Client: The target is the probable chemoreceptor glutamine deamidase CheD from Alphaproteobacteria.

Target sequence: MIPQTMATVPGAPQRVYLMPGTLFCSAEPTVVTTVLGSCVSVCLWHPVRRVAGINHFLLPTGERSLRYGDIAIPALVDEMLRLGCHIGGIEAKVFGGAAVLRGERSAQDVGSKNIKIAVGELARNGIPVVAQRTGGHSGLSLRFLTATGDVLVRSVA

Starting minibinder: QIYSAKYFELEAGGWYVSFNVSAARDSDGPVEAEARLDDDKLRVKFRFYDKDGKLIAEEEKTYDL

Here is the predicted structure of the unmutated complex.
Amino acid sequence: MIPQTMATVPGAPQRVYLMPGTLFCSAEPTVVTTVLGSCVSVCLWHPVRRVAGINHFLLPTGERSLRYGDIAIPALVDEMLRLGCHIGGIEAKVFGGAAVLRGERSAQDVGSKNIKIAVGELARNGIPVVAQRTGGHSGLSLRFLTATGDVLVRSVA
Amino acid sequence: QIYSAKYFELEAGGWYVSFNVSAARDSDGPVEAEARLDDDKLRVKFRFYDKDGKLIAEEEKTYDL
């Protein structure tokens, strides 16, 4: 087995692409990337434990899967707790939930419903939302830097 | 030592950035942020001031875009 070439390379953390309907939670510094339309990502950060988590859910409610916010958000909180976090130290940032207006069919409420579920589930857990960029009519490219809890987003066409 | 997180938001070069800046200083005054976009990097410099307006700390973050 060949060991890693270097223990660390400053400024070069691990990189992960987060698929829709999944979550990521780790204490290891990672750059997590995902793309959001009407979907929402909740980014959780515990500054003291340096543990971070992020999900990407598509719909507010429905089945018992991570595609649904009412399942995905409690599951993400549980993963943070499993890694040793106390809820009182967790902070949240919420992104996505754009309204999609196309032709004669409308799904405009999906994004708004996803935002509402995210805020509601976080409030139920007593987790403050310290930053939010949600709604609008443009999708977002999101980058979560778990070493610091910083989030970068950019509108996509 | 326990840090008090400060949250800061800015837009630069088409990016919205939500920062978790270090509050290793117990800054109770203004926080200034200055962003510069260089090709594939976004550089942000923070200045922390106390309540009397004295500069007490600086921090710089660089993001690969």

All structures and binding outcomes here are computed predictions, not measurements.

The first variant combines A5T, N20T and A35V. Binder Asn20 hydrogen-bonds through its backbone to target Asp150, while Ala5 and Ala35 make no steady contact. Is predicted binding increased, decreased or unchanged?

Consultant: Increased, so this becomes the parent, the best design so far. Thr20 keeps the backbone bond, packs against target Trp45 and hydrogen-bonds to Glu91 and Lys93. Thr5 grazes target Pro47 and Glu91, and Val35 makes no contact. The new bonds may help, as may the strand preference of threonine and valine, but no edit is isolated.

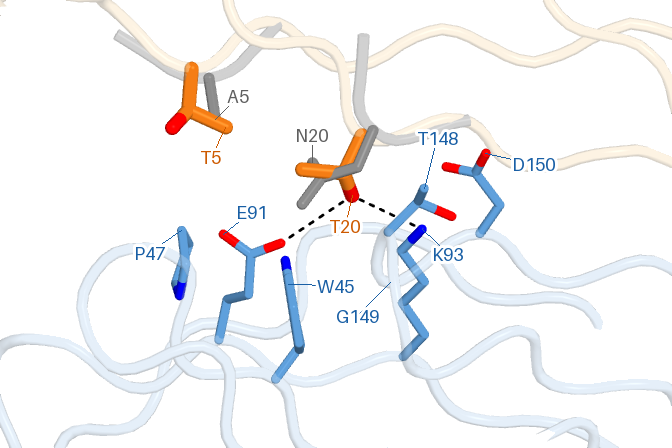
N20T and A5T near target Trp45, Pro47, Glu91, Lys93 and Asp150, with old side chains gray, new ones orange and target residues blue. Throughout, dashed lines are the polar contacts of just the one model drawn; the text counts only contacts that most of the models share.

Client: Binder Ala12, in the first strand, has no lasting target contact. Does A12K weaken or strengthen the predicted association?

Consultant: Neither, and the parent stays. The lysine finds no partner either.

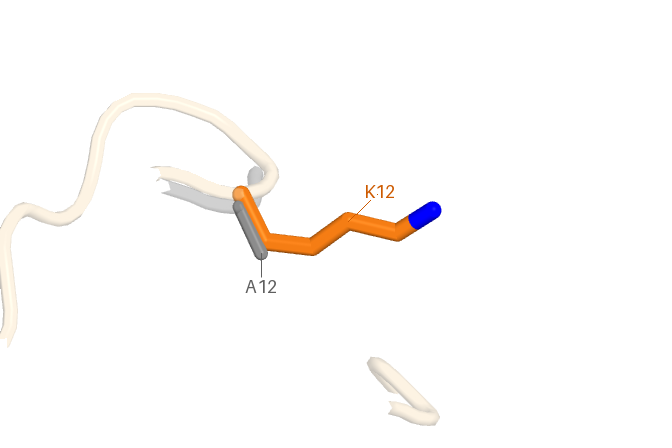
A12K, with no target residue close enough to draw.

Client: Binder Tyr16 lies against target Phe95, Arg133 and Val153, pairing backbones with Val153. Val17 touches target Leu152, and Asp64's backbone bonds to target Arg143. If the parent acquires Y16T, V17I and D64E, which way would binding move?

Consultant: Downward, most likely. No reliable bound arrangement emerges, so there are no contacts to interpret. Losing the tyrosine ring is one possible cause.

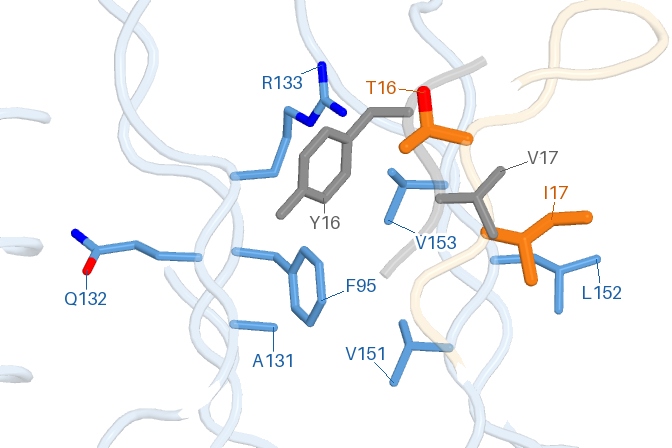
Y16T and V17I near target Phe95, Arg133, Leu152 and Val153.

Client: How would you classify just Y16T and V17I, at those same second-strand contacts?

Consultant: Predicted binding is decreased. Ile17 still touches target Leu152, and Thr16 keeps the backbone pairing and Arg133 contact, but its packing on Phe95 and Val153 is gone. Binder Glu9 gains a salt bridge to Arg133, while Ser18 stops packing on target Lys93. Threonine may be too short for this surface.

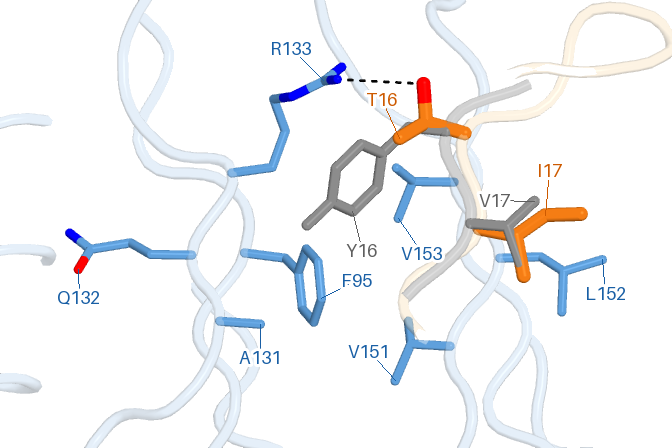
Y16T and V17I beside target Phe95, Arg133, Leu152 and Val153.

Client: Binder Thr20 contacts target Trp45, Glu91, Lys93 and Asp150. Asp52 sits in a loop without contacts, and Asp64 bonds to target Arg143. Do T20N, D52N and D64L weaken or strengthen the association?

Consultant: Neither, by prediction, so the parent stands. Asn20 loses Glu91, keeps the other partners and adds bonds to the backbone of target Thr148 and Gly149. Asn52 touches nothing, and Leu64 keeps the backbone bond. Either small polar residue seems workable at 20, so N20T may not explain the earlier gain.

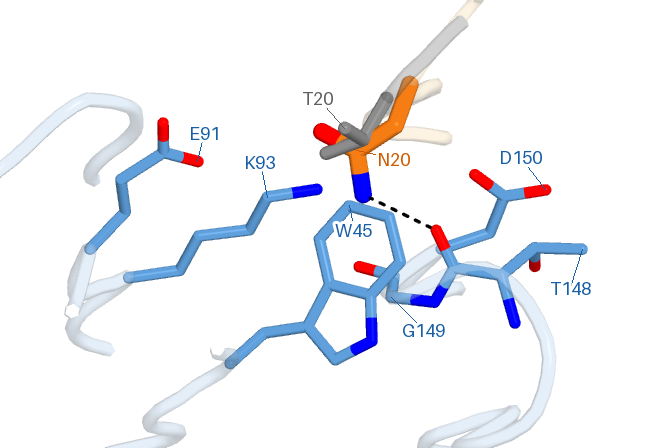
T20N among target Trp45, Glu91, Lys93, Thr148, Gly149 and Asp150.

Client: Suppose the parent takes Y16T alone, replacing the ring that lies on target Phe95, Arg133 and Val153. Where would binding go?

Consultant: Downward, most likely, with no dependable placement on the target. This edit is enough to cause a loss, and could account for both earlier variants containing it. Threonine suits strands, so the missing reach is the likelier problem.

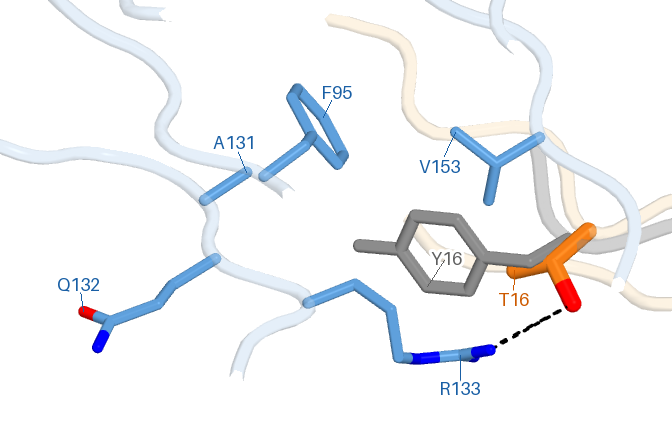
Y16T near target Phe95, Arg133 and Val153.

Client: Binder Trp15 rests on target Arg143, Leu152, Val153 and Arg154. In the fifth strand, Lys61 forms a salt bridge with target Asp150, and Tyr63 hydrogen-bonds to Asp150 while packing on it, Leu145 and Leu152. How do you classify W15I, K61H and Y63R?

Consultant: Predicted binding is greatly decreased, and the complex is too uncertain to read. Removing both aromatic rings probably uncovers the target's leucines, and mostly neutral histidine is a poor salt-bridge partner. Their shares can't be separated.

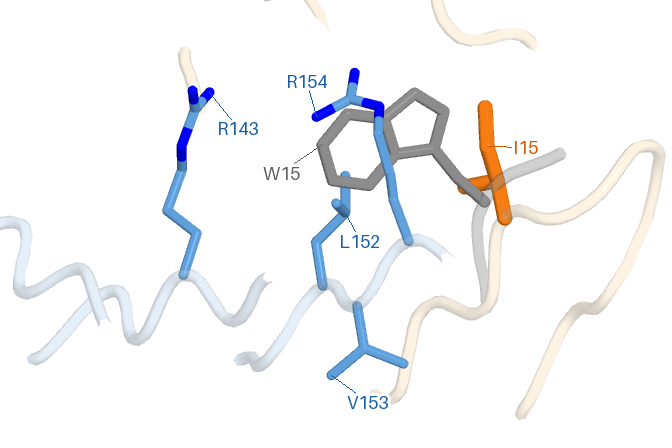
W15I near target Arg143, Leu152, Val153 and Arg154.

Client: Binder Asp64 has its backbone bond to target Arg143. Does D64E alone weaken or strengthen the association?

Consultant: Neither, in the prediction. Glu64 keeps the bond, as leucine did, presumably because it doesn't involve the side chain.

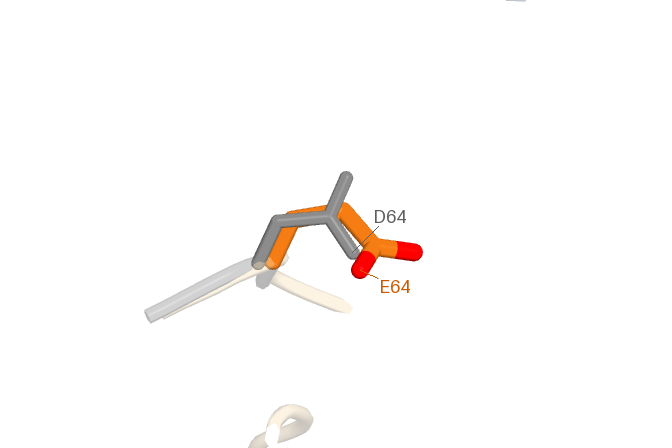
D64E, with no target residue near enough to show.

Client: Binder Phe19 only brushes target Lys93 and Asp150. If the parent acquires F19Y, which direction does binding take?

Consultant: Downward, most likely. Tyr19 brushes the same residues, and binder Ser18 loses its packing on Lys93. These small changes don't clearly explain the drop, though the added hydroxyl may fit poorly within the binder.

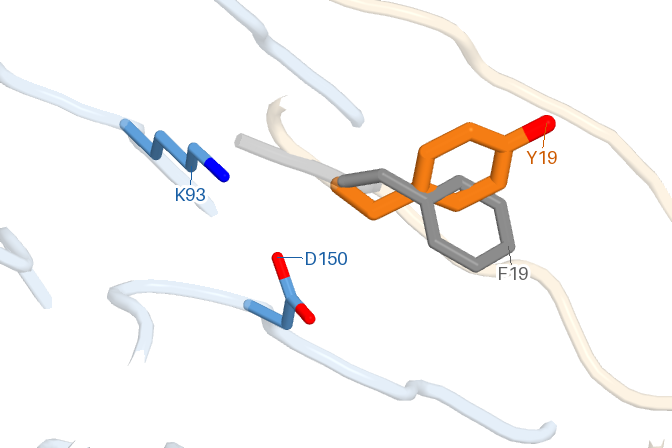
F19Y near target Lys93 and Asp150.

Client: Next are F19A, at that same lightly touching position, and L42I, where the fourth-strand leucine has no steady target contact. Increased, decreased or unchanged?

Consultant: Greatly increased, by prediction, and this is the new parent. Ala19 still only grazes target Lys93 and Asp150, and Ile42 makes no contact, so the contacts offer no explanation. Less bulk at 19 might let the binding strand settle better, but L42I could equally be responsible.

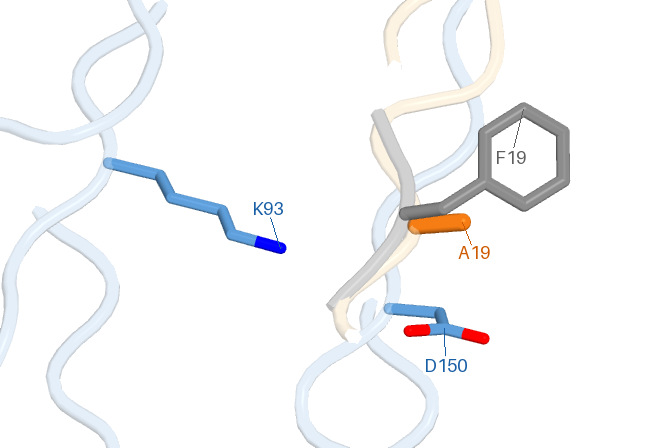
F19A near target Lys93 and Asp150.

Client: Binder Ser18 packs against and hydrogen-bonds to target Lys93, and pairs backbones with Val151. Does S18T weaken or strengthen the association?

Consultant: It is predicted to weaken it. Thr18 keeps those contacts, adds a bond to Val151's backbone and touches target Phe95 and Ala131, while binder Tyr16 loses Phe95. The extra methyl may crowd a snug site, despite making more contacts.

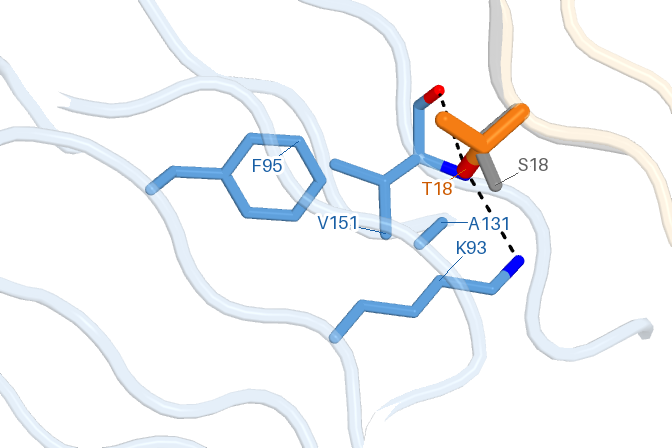
S18T among target Lys93, Phe95, Ala131 and Val151.

Client: Suppose Y16R replaces the tyrosine lying on target Phe95, Arg133 and Val153. Which way would binding move?

Consultant: Probably nowhere, so the parent remains. Arg16 keeps the backbone pairing and packs against Arg133 despite their like charges. Binder Glu11 loses its salt bridge to Arg133, and Ser18 loses its side-chain hold on target Lys93. Arginine's length and flat tip may stand in for the ring as threonine cannot.

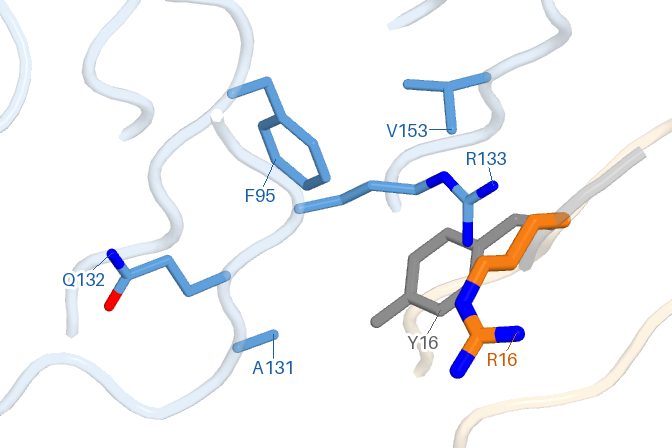
Y16R beside target Phe95, Arg133 and Val153.

Client: Now Y16W at that site, with K61R and Y63I. Binder Lys61 and Tyr63 both bond to target Asp150, and Tyr63 also covers Leu145 and Leu152. What is the classification?

Consultant: Decreased predicted binding. Trp16 and Arg61 preserve their predecessors' contacts, but Ile63 reaches only Leu152. Binder Glu11's salt bridge and Asp64's backbone bond also disappear. The lost coverage and hydroxyl at 63 are the likeliest cause, though that edit isn't isolated.

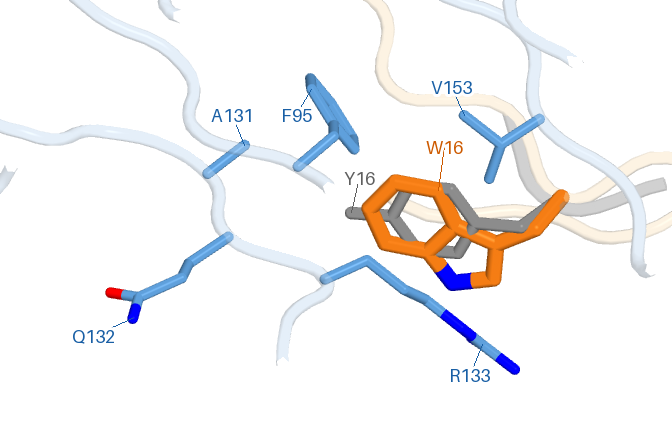
Y16W beside target Phe95, Arg133 and Val153.

Client: Binder Glu11 pairs its charge with target Arg133, while Glu58 and Glu60 have no steady contacts. Do E11M, E58K and E60L weaken or strengthen the association?

Consultant: Neither is predicted. Met11 only skims Arg133, and Lys58 and Leu60 stay off the target. The salt bridge seems dispensable, perhaps because water competes for it.

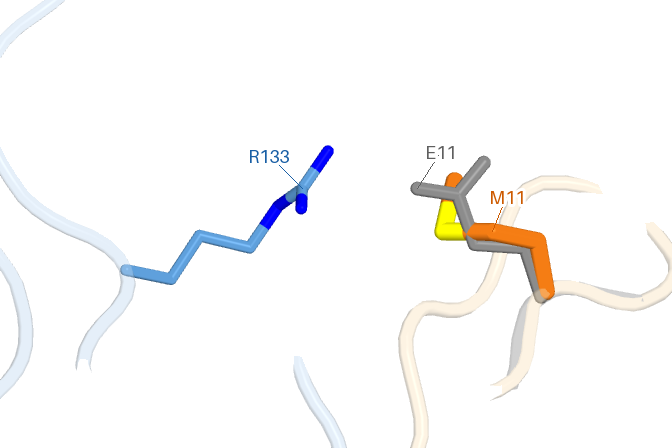
E11M near target Arg133.

Client: Binder Val17 and Tyr63 both touch target Leu152, and Tyr63 also meets Leu145 and bonds to Asp150. With V17S and Y63F, where would binding go?

Consultant: Sharply downward, most likely, with no trustworthy bound structure. Serine puts a small polar group beside a hydrophobic leucine, and phenylalanine lacks the hydroxyl for Asp150. Either or both could be responsible.

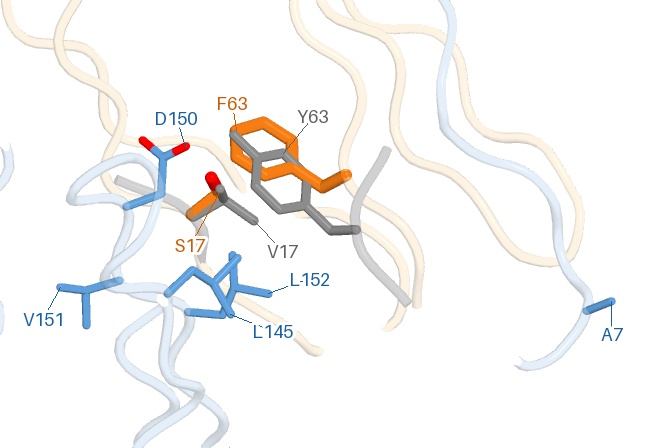
Y63F and V17S near target Leu145, Asp150 and Leu152.

Client: How do you classify E11Q, G13A and E60K? Binder Glu11 has its bridge to target Arg133, loop residue Gly13 skims target Arg154, and Glu60 touches nothing.

Consultant: Unchanged in the prediction. Gln11 and Ala13 only graze those arginines, Lys60 makes no contact, and binder Tyr16 slips off target Phe95. Neither that contact nor the salt bridge appears essential.

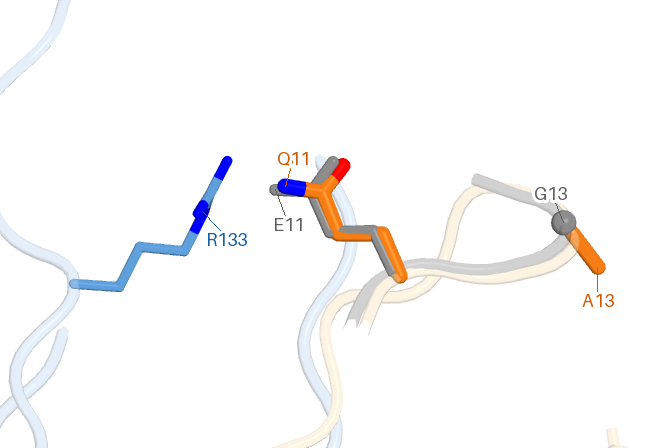
E11Q and G13A, with target Arg133.

Client: Binder Glu11 meets target Arg133, Ser18 holds Lys93 and Val151, and Ala19 lightly touches Lys93 and Asp150. Do E11D, S18Q and A19E weaken or strengthen the association?

Consultant: They are predicted to weaken it greatly, leaving no credible docking. Since 11 tolerates other changes, I suspect the other edits. Glutamine may overfill the site at 18, and Glu19 adds bulk and negative charge near Asp150.

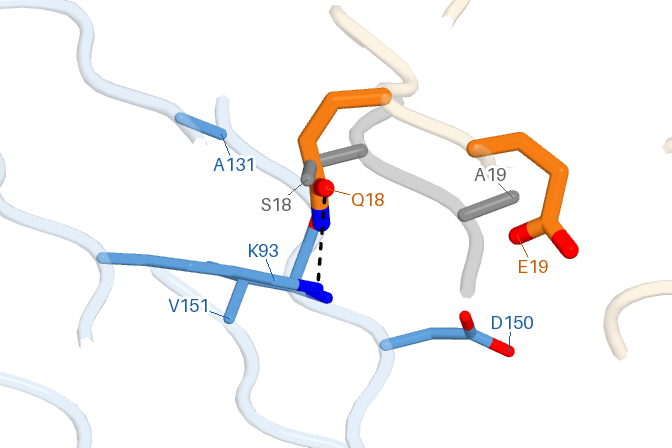
S18Q and A19E near target Lys93, Ala131, Asp150 and Val151.

Client: Binder Ala23, in the second strand, has no steady target contact. If the parent acquires A23L, which way would binding move?

Consultant: Upward, most likely, and it becomes the parent. Leu23 makes no target contact itself, but binder Ile2 now packs against target Pro47. The leucine may act indirectly, by steadying the binder's N-terminal end.

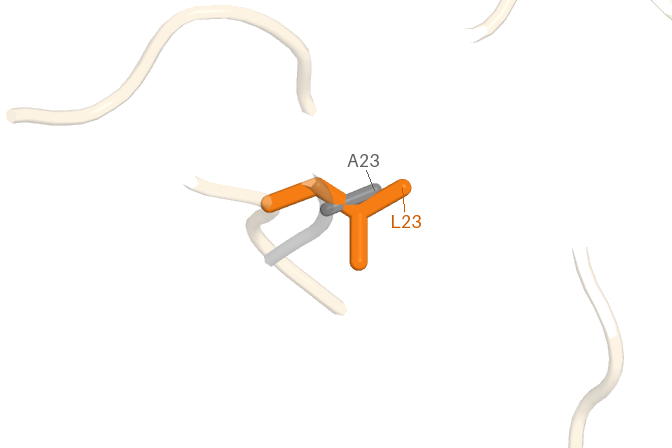
A23L, with no target residue close enough to draw.

Client: Which design is best overall, and what does this target want?

Consultant: That last variant, carrying A5T, F19A, N20T, A23L, A35V and L42I. It is predicted to bind far better than the start, with a confidently modelled interface.

Final sequence: QIYSTKYFELEAGGWYVSATVSLARDSDGPVEAEVRLDDDKIRVKFRFYDKDGKLIAEEEKTYDL

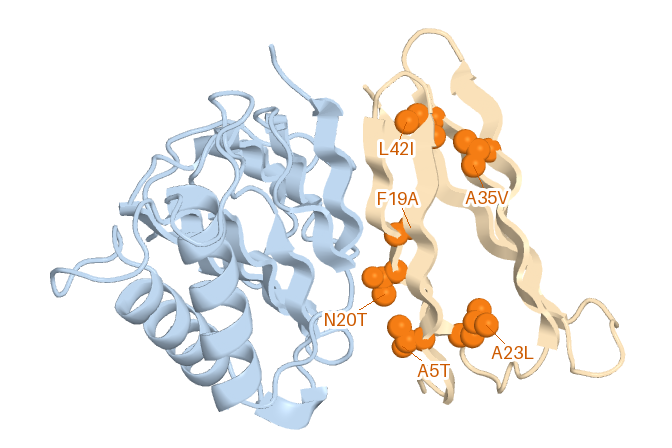
The final complex, with the target pale blue, the binder pale orange and side chains that differ from the start as orange spheres.

Consultant: The predictions favor a binder strand that pairs with target Val151 and Val153 through positions 18 and 16. They favor a long or aromatic side chain at 16 against target Arg133, small serine at 18, and a small polar residue at 20 near target Lys93.

Binder Trp15, Val17 and Tyr63 cover target Leu152, while Tyr63 and Lys61 bond to Asp150. Keeping that hydrophobic cover, the hydroxyl and the positive charge looks safest, though the evidence comes from combined edits. Binder positions 11, 12 and 64 appear tolerant.

The predictions disfavor threonine at 16, extra bulk at 18, tyrosine at 19, and combinations that strip the cover from Leu152. They also favor some edits with little or no target contact, A23L and the pair F19A and L42I, suggesting that the fold supporting the binding strand matters too.